Variants of a helical minibinder against HPr

The target was HPr, the small phosphocarrier protein of the bacterial sugar phosphotransferase system. The site was a mostly helical patch, largely hydrophobic at its centre and bordered by strand and loop residues. Nothing was measured at the bench: every structure and outcome here came from a prediction model.

Target sequence: MITEHIKVKNEEGLHARPASKFVKKANSYRSNIEIIFKDLRADGKSIMGVMSLGIRRGDKITLKIDGPDEEKARQELIDFFQAGLVKS

Starting binder, 94 residues: SLPEREQLRLIERALRFLERHGLRGTREYRALRRGLREGDPAEAFQAMLDAFRVVRPGDRSEFAALLDEAMKGAGVSPEVRRAFIEHALRAADQ

Folding the sequences together gives this model.
């Protein structure tokens, strides 16, 4: 199990479009993924769960990743929050 | 949690709510209808959230109950649902 503490740097946080991208990426991994924000917990593979946390740029979150591919999931999910500063 | 198509059926109740309350002409209604038609839970859920500001203040408690049911069907915990709905109601009141 991996625990990562992340500061959200992408401009839109985890609202609809970035949340959808995050959830699709999380669902590509076998590992369980949990997002923790202000003592609230959501399944990182659940679009409504992720969006309901109301995470914005500058917020601090915890990712808990547990499973056979946890290292690959960790790397890509961390990059998602940091790569979010690159506008497309 | 419920299968994705059943989650979308819970959100369809929000579409009917908007129809009953005369909100077919709103951008929020059209977005909700589109998300449901395309079977896109993220788009449908977002449109439902956006619709709070066009629902009359006196009707928002009933609309929030529909949102709560949809989130419950998606497996969202009671604590997260409560916190989010309180935020949505406050944001719409501004």
């Amino acid at each position: 199990m991996i625990t990562e503490h992340i500061k959200v740097k992408n401009e839109e946080g985890l609202h609809a479009r970035p949340a959808s991208k995050f959830v699709k990426k999380a669902n590509s991994y076998r590992s369980n993924i949990e997002i923790i924000f202000k003592d609230l917990r959501a399944d990182g593979k659940s679009i409504m769960g992720v969006m309901s946390l109301g995470i914005r740029r500058g917020d601090k979150i915890t990712l808990k990743i547990d499973g056979p591919d946890e290292e690959k999931a960790r790397q890509e999910l961390i990059d998602f929050f940091q790569a979010g500063l690159v506008k497309s | 949690s419920l299968p994705e198509r059943e989650q979308l059926r819970l959100i369809e109740r929000a579409l009917r709510f908007l129809e009953r309350h005369g909100l077919r002409g709103t951008r929020e209604y059209r977005a909700l209808r589109r998300g449901l038609r395309e079977g896109d839970p993220a788009e449908a859920f977002q449109a439902m959230l956006d619709a709070f500001r066009v629902v009359r203040p006196g009707d928002r408690s009933e609309f929030a109950a529909l949102l709560d049911e949809a989130m419950k069907g998606a497996g969202v915990s009671p604590e997260v649902r409560r916190a989010f709905i309180e935020h949505a109601l406050r944001a719409a009141d501004q």

At the start, HPr Met48 lay among binder Ile11, Phe45, Ala74 and Val76. From the binder's third helix, Ala42 met target Ile47, Phe45 also reached target Met51, and Gln46 rested against target Ala16 and Met51. From its fifth helix, Val80 covered target Leu40, Ser52 and Leu53, while Phe84 leaned on that same serine. Each round made replacements in the parent sequence, meaning the best design up to that point.

Round 1. F45Y and F84A together gave a large improvement in predicted binding. Binder Tyr45 kept the ring's contacts with target Met48 and Met51 and added a hydrogen bond to Ser52, while binder Ala84 still touched that serine with much less bulk. Either the new bond or relief of crowding could have been responsible. Both replacements were carried forward.

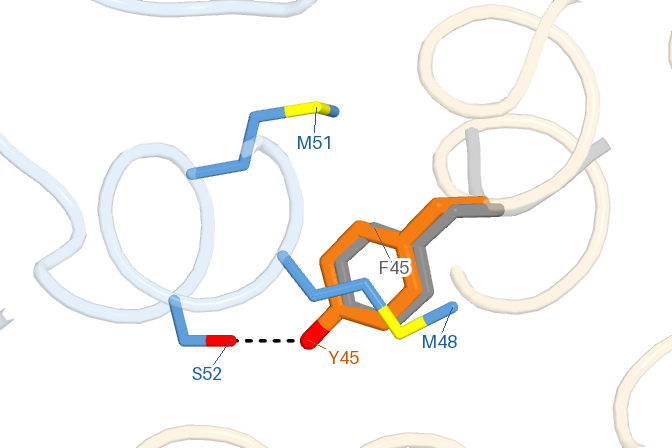
F45Y beside target Met48, Met51 and Ser52, with the old side chain in gray, the new one in orange and target residues in blue. Only one of the repeated predictions is pictured each time, with dashes for its possible hydrogen bonds; the text goes by what most predictions agree on, which may be fewer bonds.

Round 2. V80I with A84E rendered the binder far less sticky in the model. Both fifth-helix positions had contacted target Ser52, but the variant could not be placed reliably on HPr. Extra bulk at 80 or a partly buried charge at 84 may have spoiled a close fit.

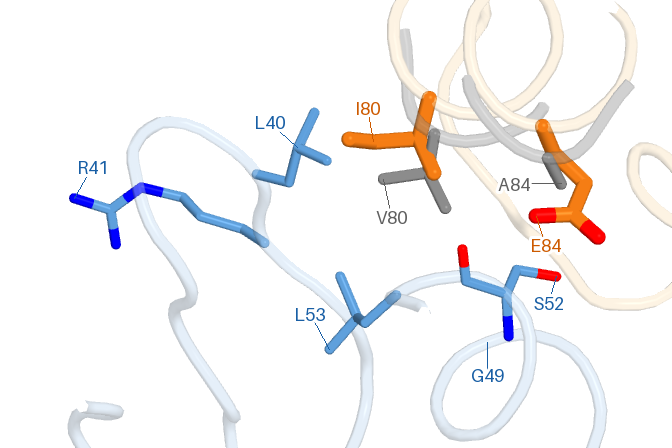
V80I and A84E, laid onto the parent's pose, near target Leu40, Ser52 and Leu53.

Round 3. A70G and E79N, compared with the parent sequence, produced looser predicted binding. Binder Asn79 only grazed target Leu40, as the glutamate had, while Gly70 in the fourth helix gave up alanine's contact with target Met48. That methionine also exchanged binder Ile11 and Ala74 for Gln7 and Leu10, suggesting that its pocket had rearranged.

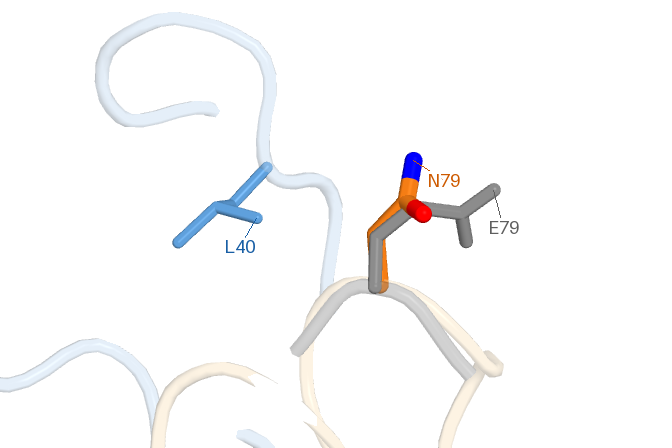
E79N beside target Leu40.

Round 4. When the binder took on Q46V and A83V, the result was a severe loss of predicted binding. Binder Gln46 had lain against target Ala16 and Met51, whereas Ala83 in the fifth helix had only brushed target Leu40. No trustworthy complex emerged. Valine's branched beta carbon suits helices poorly, which could have mattered at either position.

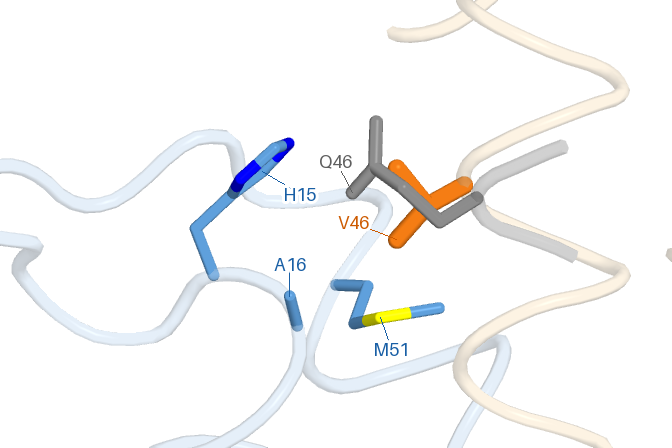
Q46V with target His15, Ala16 and Met51.

Round 5. For Q46T alone, the takeaway was that modelled binding deteriorated sharply. The binder had no well-defined position on HPr, so a change at 46 was enough to do the damage. Threonine is polar but short and branched, and probably could not reproduce glutamine's fit against target Ala16 and Met51.

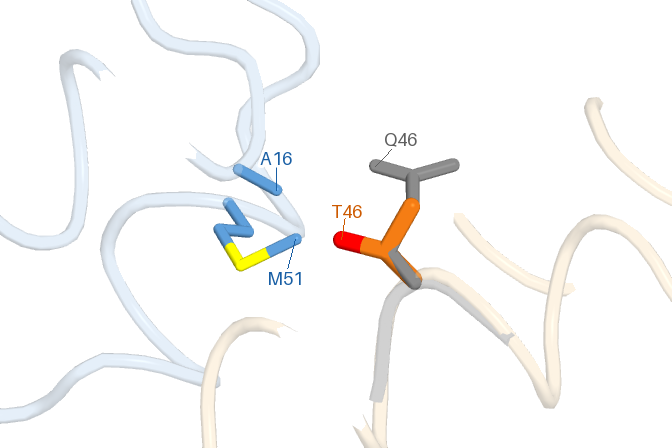
Q46T, laid onto the parent's pose, beside target Ala16 and Met51.

Round 6. Introducing Q46W brought a steep decline in predicted binding. Tryptophan offered ample surface for target Ala16 and Met51, yet the docking became uncertain. With both a smaller and a larger residue doing badly, the likely requirement was glutamine's slender shape, its amide, or both.

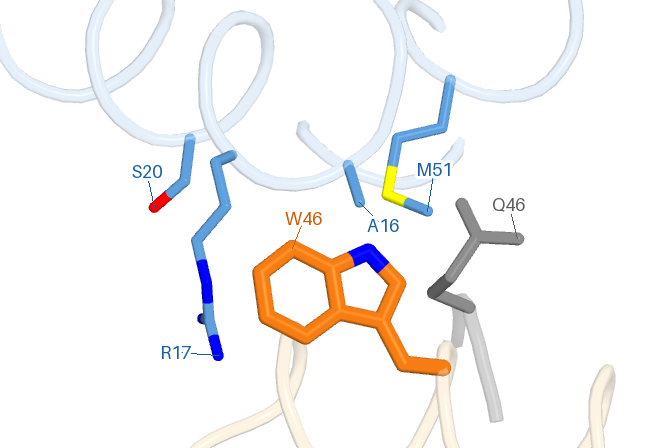
Q46W with target Ala16, Arg17, Ser20 and Met51.

Round 7. I11K with Q46F made the modelled binder much less sticky toward HPr. There was no dependable structure to inspect. Ile11, in the binder's first helix, had helped enclose target Met48, where a charged lysine would seem unwelcome, but a rigid ring at binder position 46 might have sufficed to explain the loss.

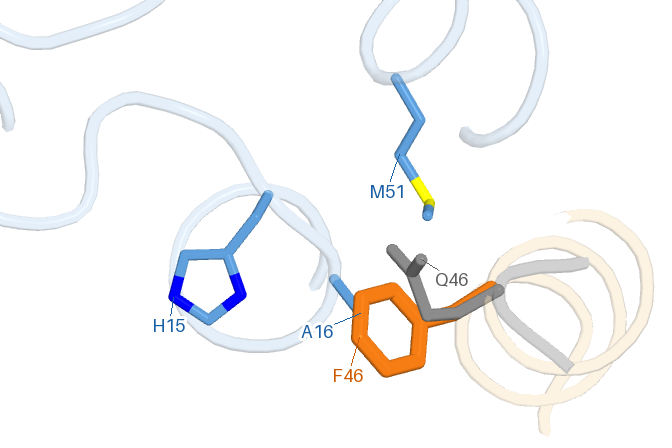
Q46F, laid onto the parent's pose, near target His15, Ala16 and Met51.

Round 8. Q46M and V76M, set against the parent sequence, produced far looser computed binding. The binder's placement was unresolved. Methionine approximates glutamine's length without its amide, while at binder loop position 76 it may have crowded target Met48, which valine had contacted. The two effects could not be separated.

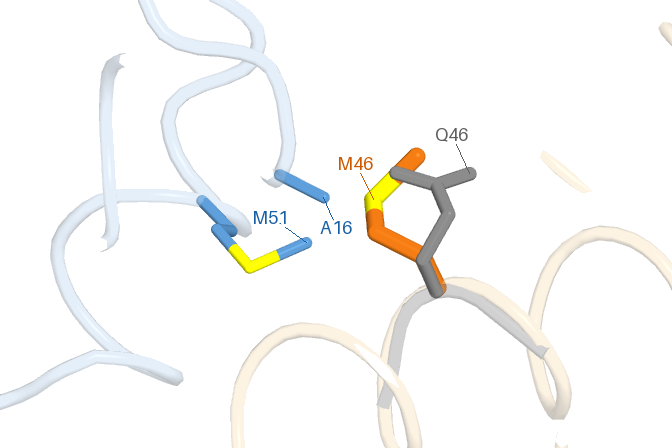
Q46M, laid onto the parent's pose, beside target Ala16 and Met51.

Round 9. With V80Y and A84S in the binder, the result was a major loss of predicted binding. The model found no convincing arrangement of the chains. Tyrosine may have been too large for valine's place against target Leu40, Ser52 and Leu53, although the added hydroxyl at binder position 84 could also have contributed.

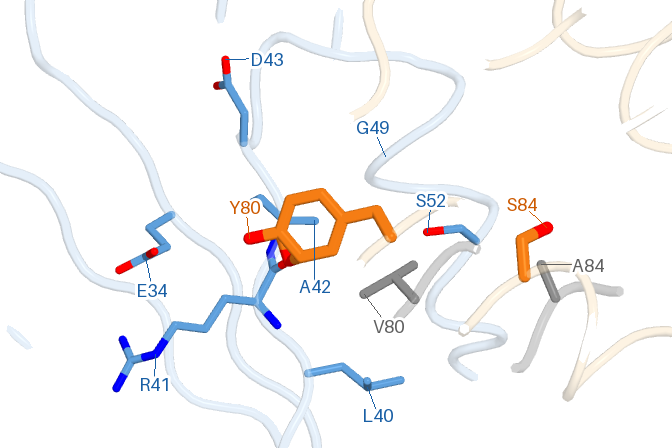
V80Y and A84S amid target residues including Leu40, Arg41, Gly49 and Ser52.

Round 10. The verdict on P41L was that predicted binding improved. Proline, early in the binder's third helix, had scarcely reached target Ile47, whereas leucine lay against both Ile47 and Met48. The longer aliphatic side chain presumably buried more of this hydrophobic patch. Leu41 joined the parent sequence.

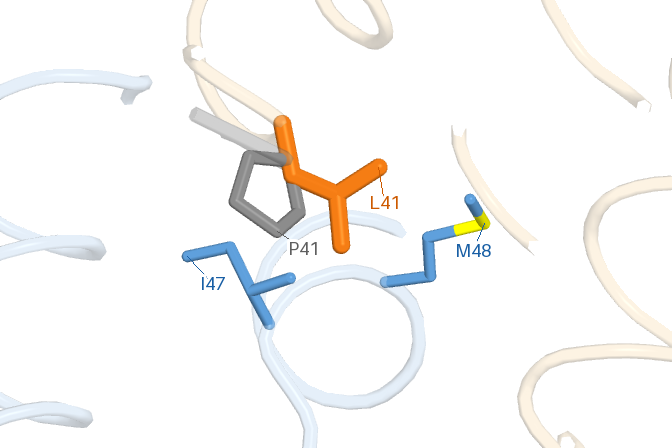
P41L with target Ile47 and Met48.

Round 11. Introducing Y45F brought essentially no shift in predicted binding. Phenylalanine still contacted target Met48 and Met51, but the hydrogen bond to Ser52 disappeared, as did binder Ala70's contact with target Met48. The hydroxyl therefore looked dispensable, pointing indirectly to F84A as the main contributor in round 1. The parent sequence kept Tyr45.

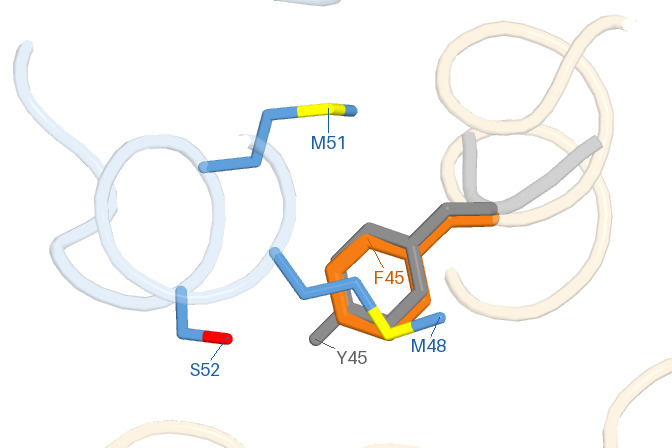
Y45F with target Met48, Met51 and Ser52.

Round 12. A74M left the binder far less sticky in the prediction. The new fourth-helix methionine touched target Met48, as alanine had, but binder Leu41 lost its contact with that residue. A long side chain in the pocket wall probably left the target's methionine too little room to seat properly.

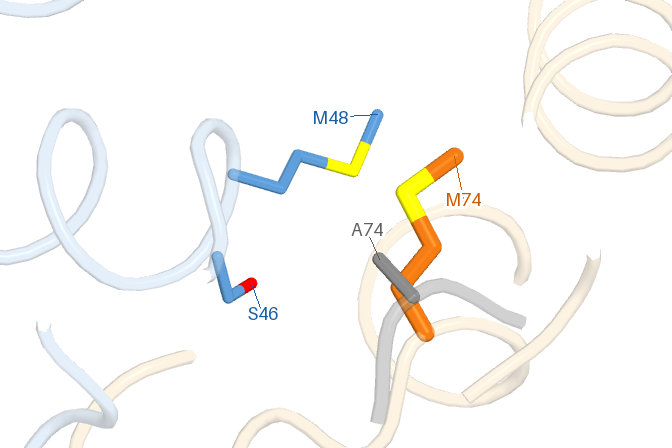
A74M beside target Ser46 and Met48.

Round 13. A42Y, relative to the parent sequence, produced much looser modelled binding. Alanine had touched target Ala16 and Ile47. Tyrosine kept both, added target Arg17, Ser20 and Met51, and hydrogen-bonded to the Arg17 backbone. However, binder Gln46 came away from target Ala16, so the ring may have gained its contacts by disturbing the close approach of the third helix.

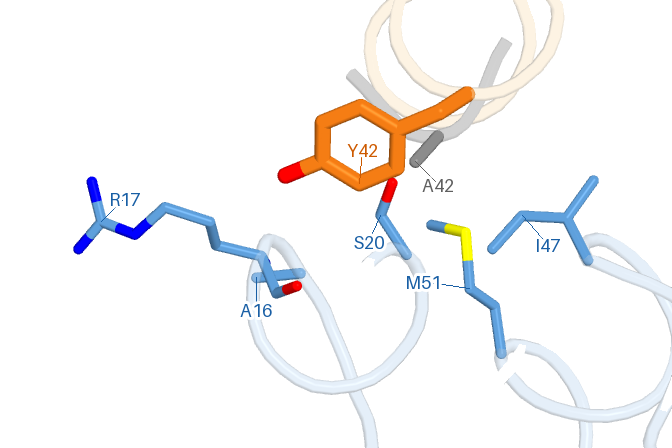
A42Y with target Ala16, Arg17, Ser20, Ile47 and Met51.

Round 14. When the binder took on E79R, there was no appreciable change in predicted binding. Glutamate had just skimmed target Leu40; arginine formed a salt bridge with target Asp39, and binder Ala83 settled against target Leu40. Ion pairs at an interface's rim often barely repay the cost of shedding water, which may have applied here. The replacement was not kept.

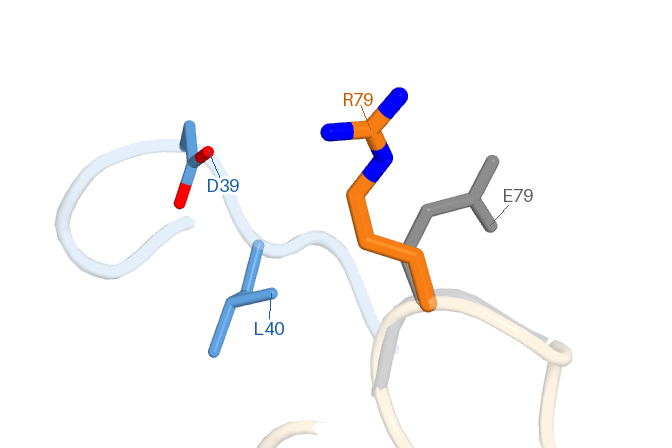
E79R with target Asp39 and Leu40.

Round 15. For Q7L with A84F, the upshot was that computed binding deteriorated badly. Binder Leu7 made fuller contact with target Met48 than glutamine had, and binder Phe84 still met target Ser52. Yet binder Ile11 and Leu41 both lost target Met48, and Leu41 also lost target Ile47. This fitted the idea that a ring at 84 held the surfaces apart, though Q7L could have shared the blame.

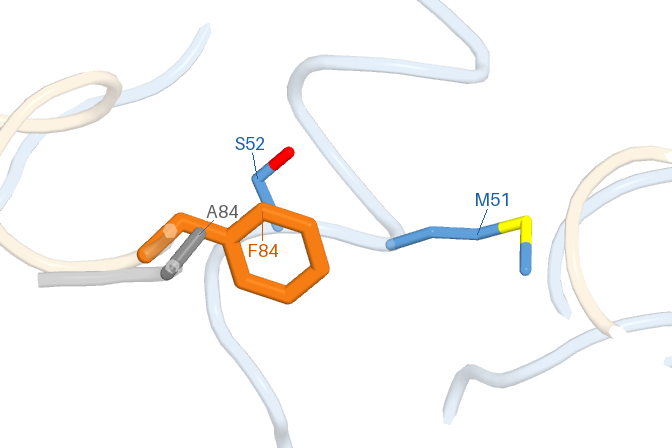
A84F beside target Met51 and Ser52.

Round 16. Introducing H87R gave an improvement in predicted binding. The fifth-helix histidine had hydrogen-bonded to target Arg56. Arginine instead bonded to the backbone of target Ser52 and lay against Gly54, while binder Ala70 lost touch with target Met48. Arginine's reach and hydrogen-bond donors plausibly suited the accessible backbone beside a glycine. Arg87 entered the parent sequence.

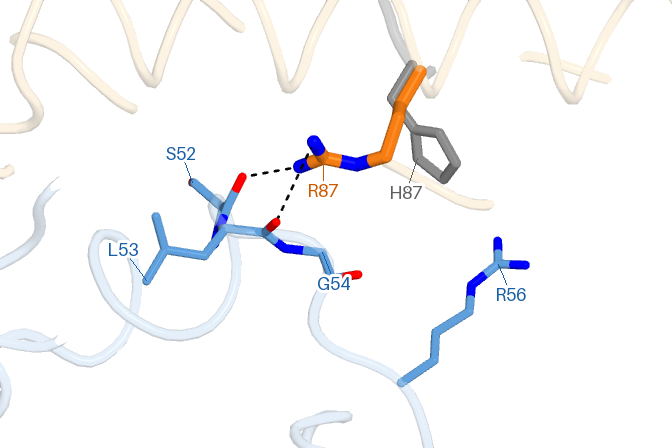
H87R with target Ser52, Leu53, Gly54 and Arg56.

Round 17. V76Y and A83F rendered the binder much less sticky by prediction. Binder Val76 had contacted target Met48 and binder Ala83 had lightly touched target Leu40, but the variant had no credible docked position. One or both aromatic rings probably exceeded the space available.

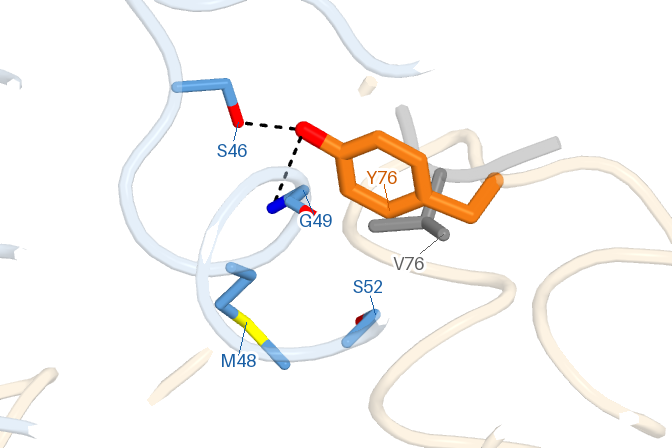
V76Y with target Ser46, Met48, Gly49 and Ser52.

Round 18. Q46M and R87Q, compared with the parent sequence, produced far looser predicted binding. Binder Met46 contacted target His15 and Ala16 but no longer Met51, and binder Gln87 made no lasting contact where arginine had engaged target Ser52 and Gly54. Both flanks of the interface were altered, so neither replacement could be singled out.

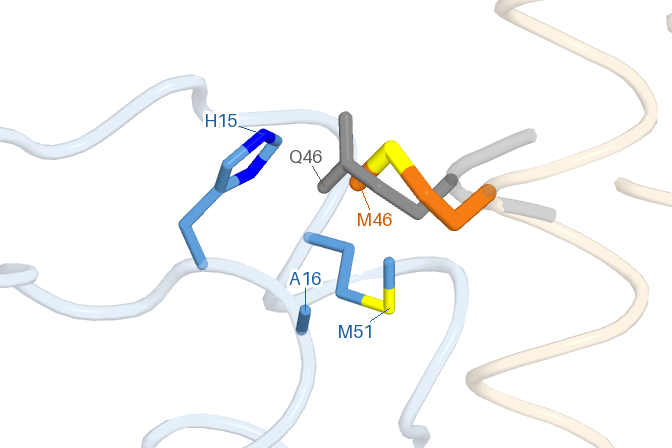
Q46M with target His15, Ala16 and Met51.

Round 19. With V80T in the binder, the result was little or no change in predicted binding. Threonine, close to valine in shape, stayed against target Ser52 and traded contacts with Leu40 and Leu53 for a hydrogen bond to the backbone of target Arg41. Binder Leu41 also lost target Met48. The gains and losses apparently cancelled, and Val80 was retained.

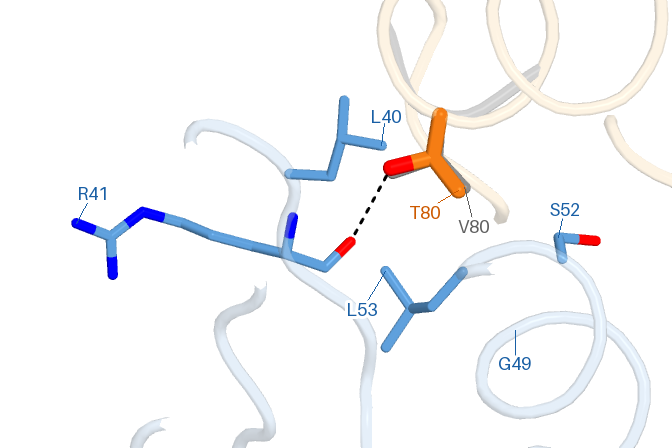
V80T with target Leu40, Arg41, Ser52 and Leu53.

The best design was the one from round 16, carrying P41L, F45Y, F84A and H87R. Its interface was modelled with confidence, and its predicted binding was far better than that of the starting binder.

Final sequence: SLPEREQLRLIERALRFLERHGLRGTREYRALRRGLREGDLAEAYQAMLDAFRVVRPGDRSEFAALLDEAMKGAGVSPEVRRAAIERALRAADQ

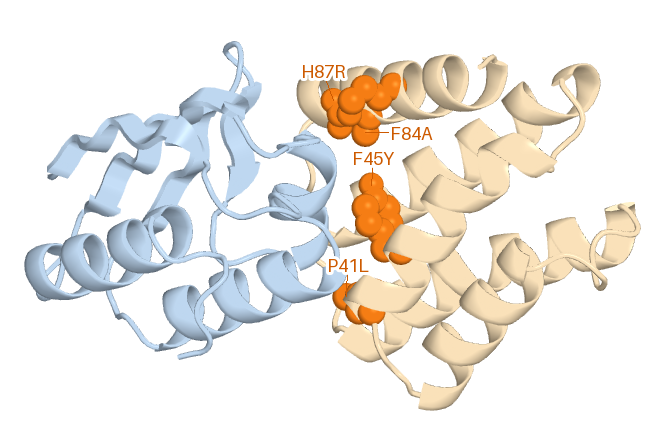
The whole final complex, with HPr in pale blue, the binder in pale orange and side chains that differ from the start as orange spheres.

The predictions favored a binder that enclosed HPr Met48 without crowding it. Binder Gln7, Ile11, Leu41, Tyr45, Ala74 and Val76 formed that mostly hydrophobic enclosure. Leucine at 41 extended it over target Ile47, either tyrosine or phenylalanine served at 45, and alanine did much better than methionine at 74. Beside target Ala16, the model preferred a small residue at binder position 42 and glutamine at 46. Every variant lacking that glutamine fared far worse, though only threonine and tryptophan were tested alone.

Around target Ser52, the predictions favored a compact valine or threonine at binder position 80, arginine at 87 to reach the target backbone and, on less direct evidence, alanine at 84. The main things to avoid were replacing Gln46 and adding bulk where small side chains already met the target. Extra contacts were no guarantee: a salt bridge from binder position 79 brought no predicted gain, and a tyrosine at 42 touched more of HPr while greatly weakening modelled binding.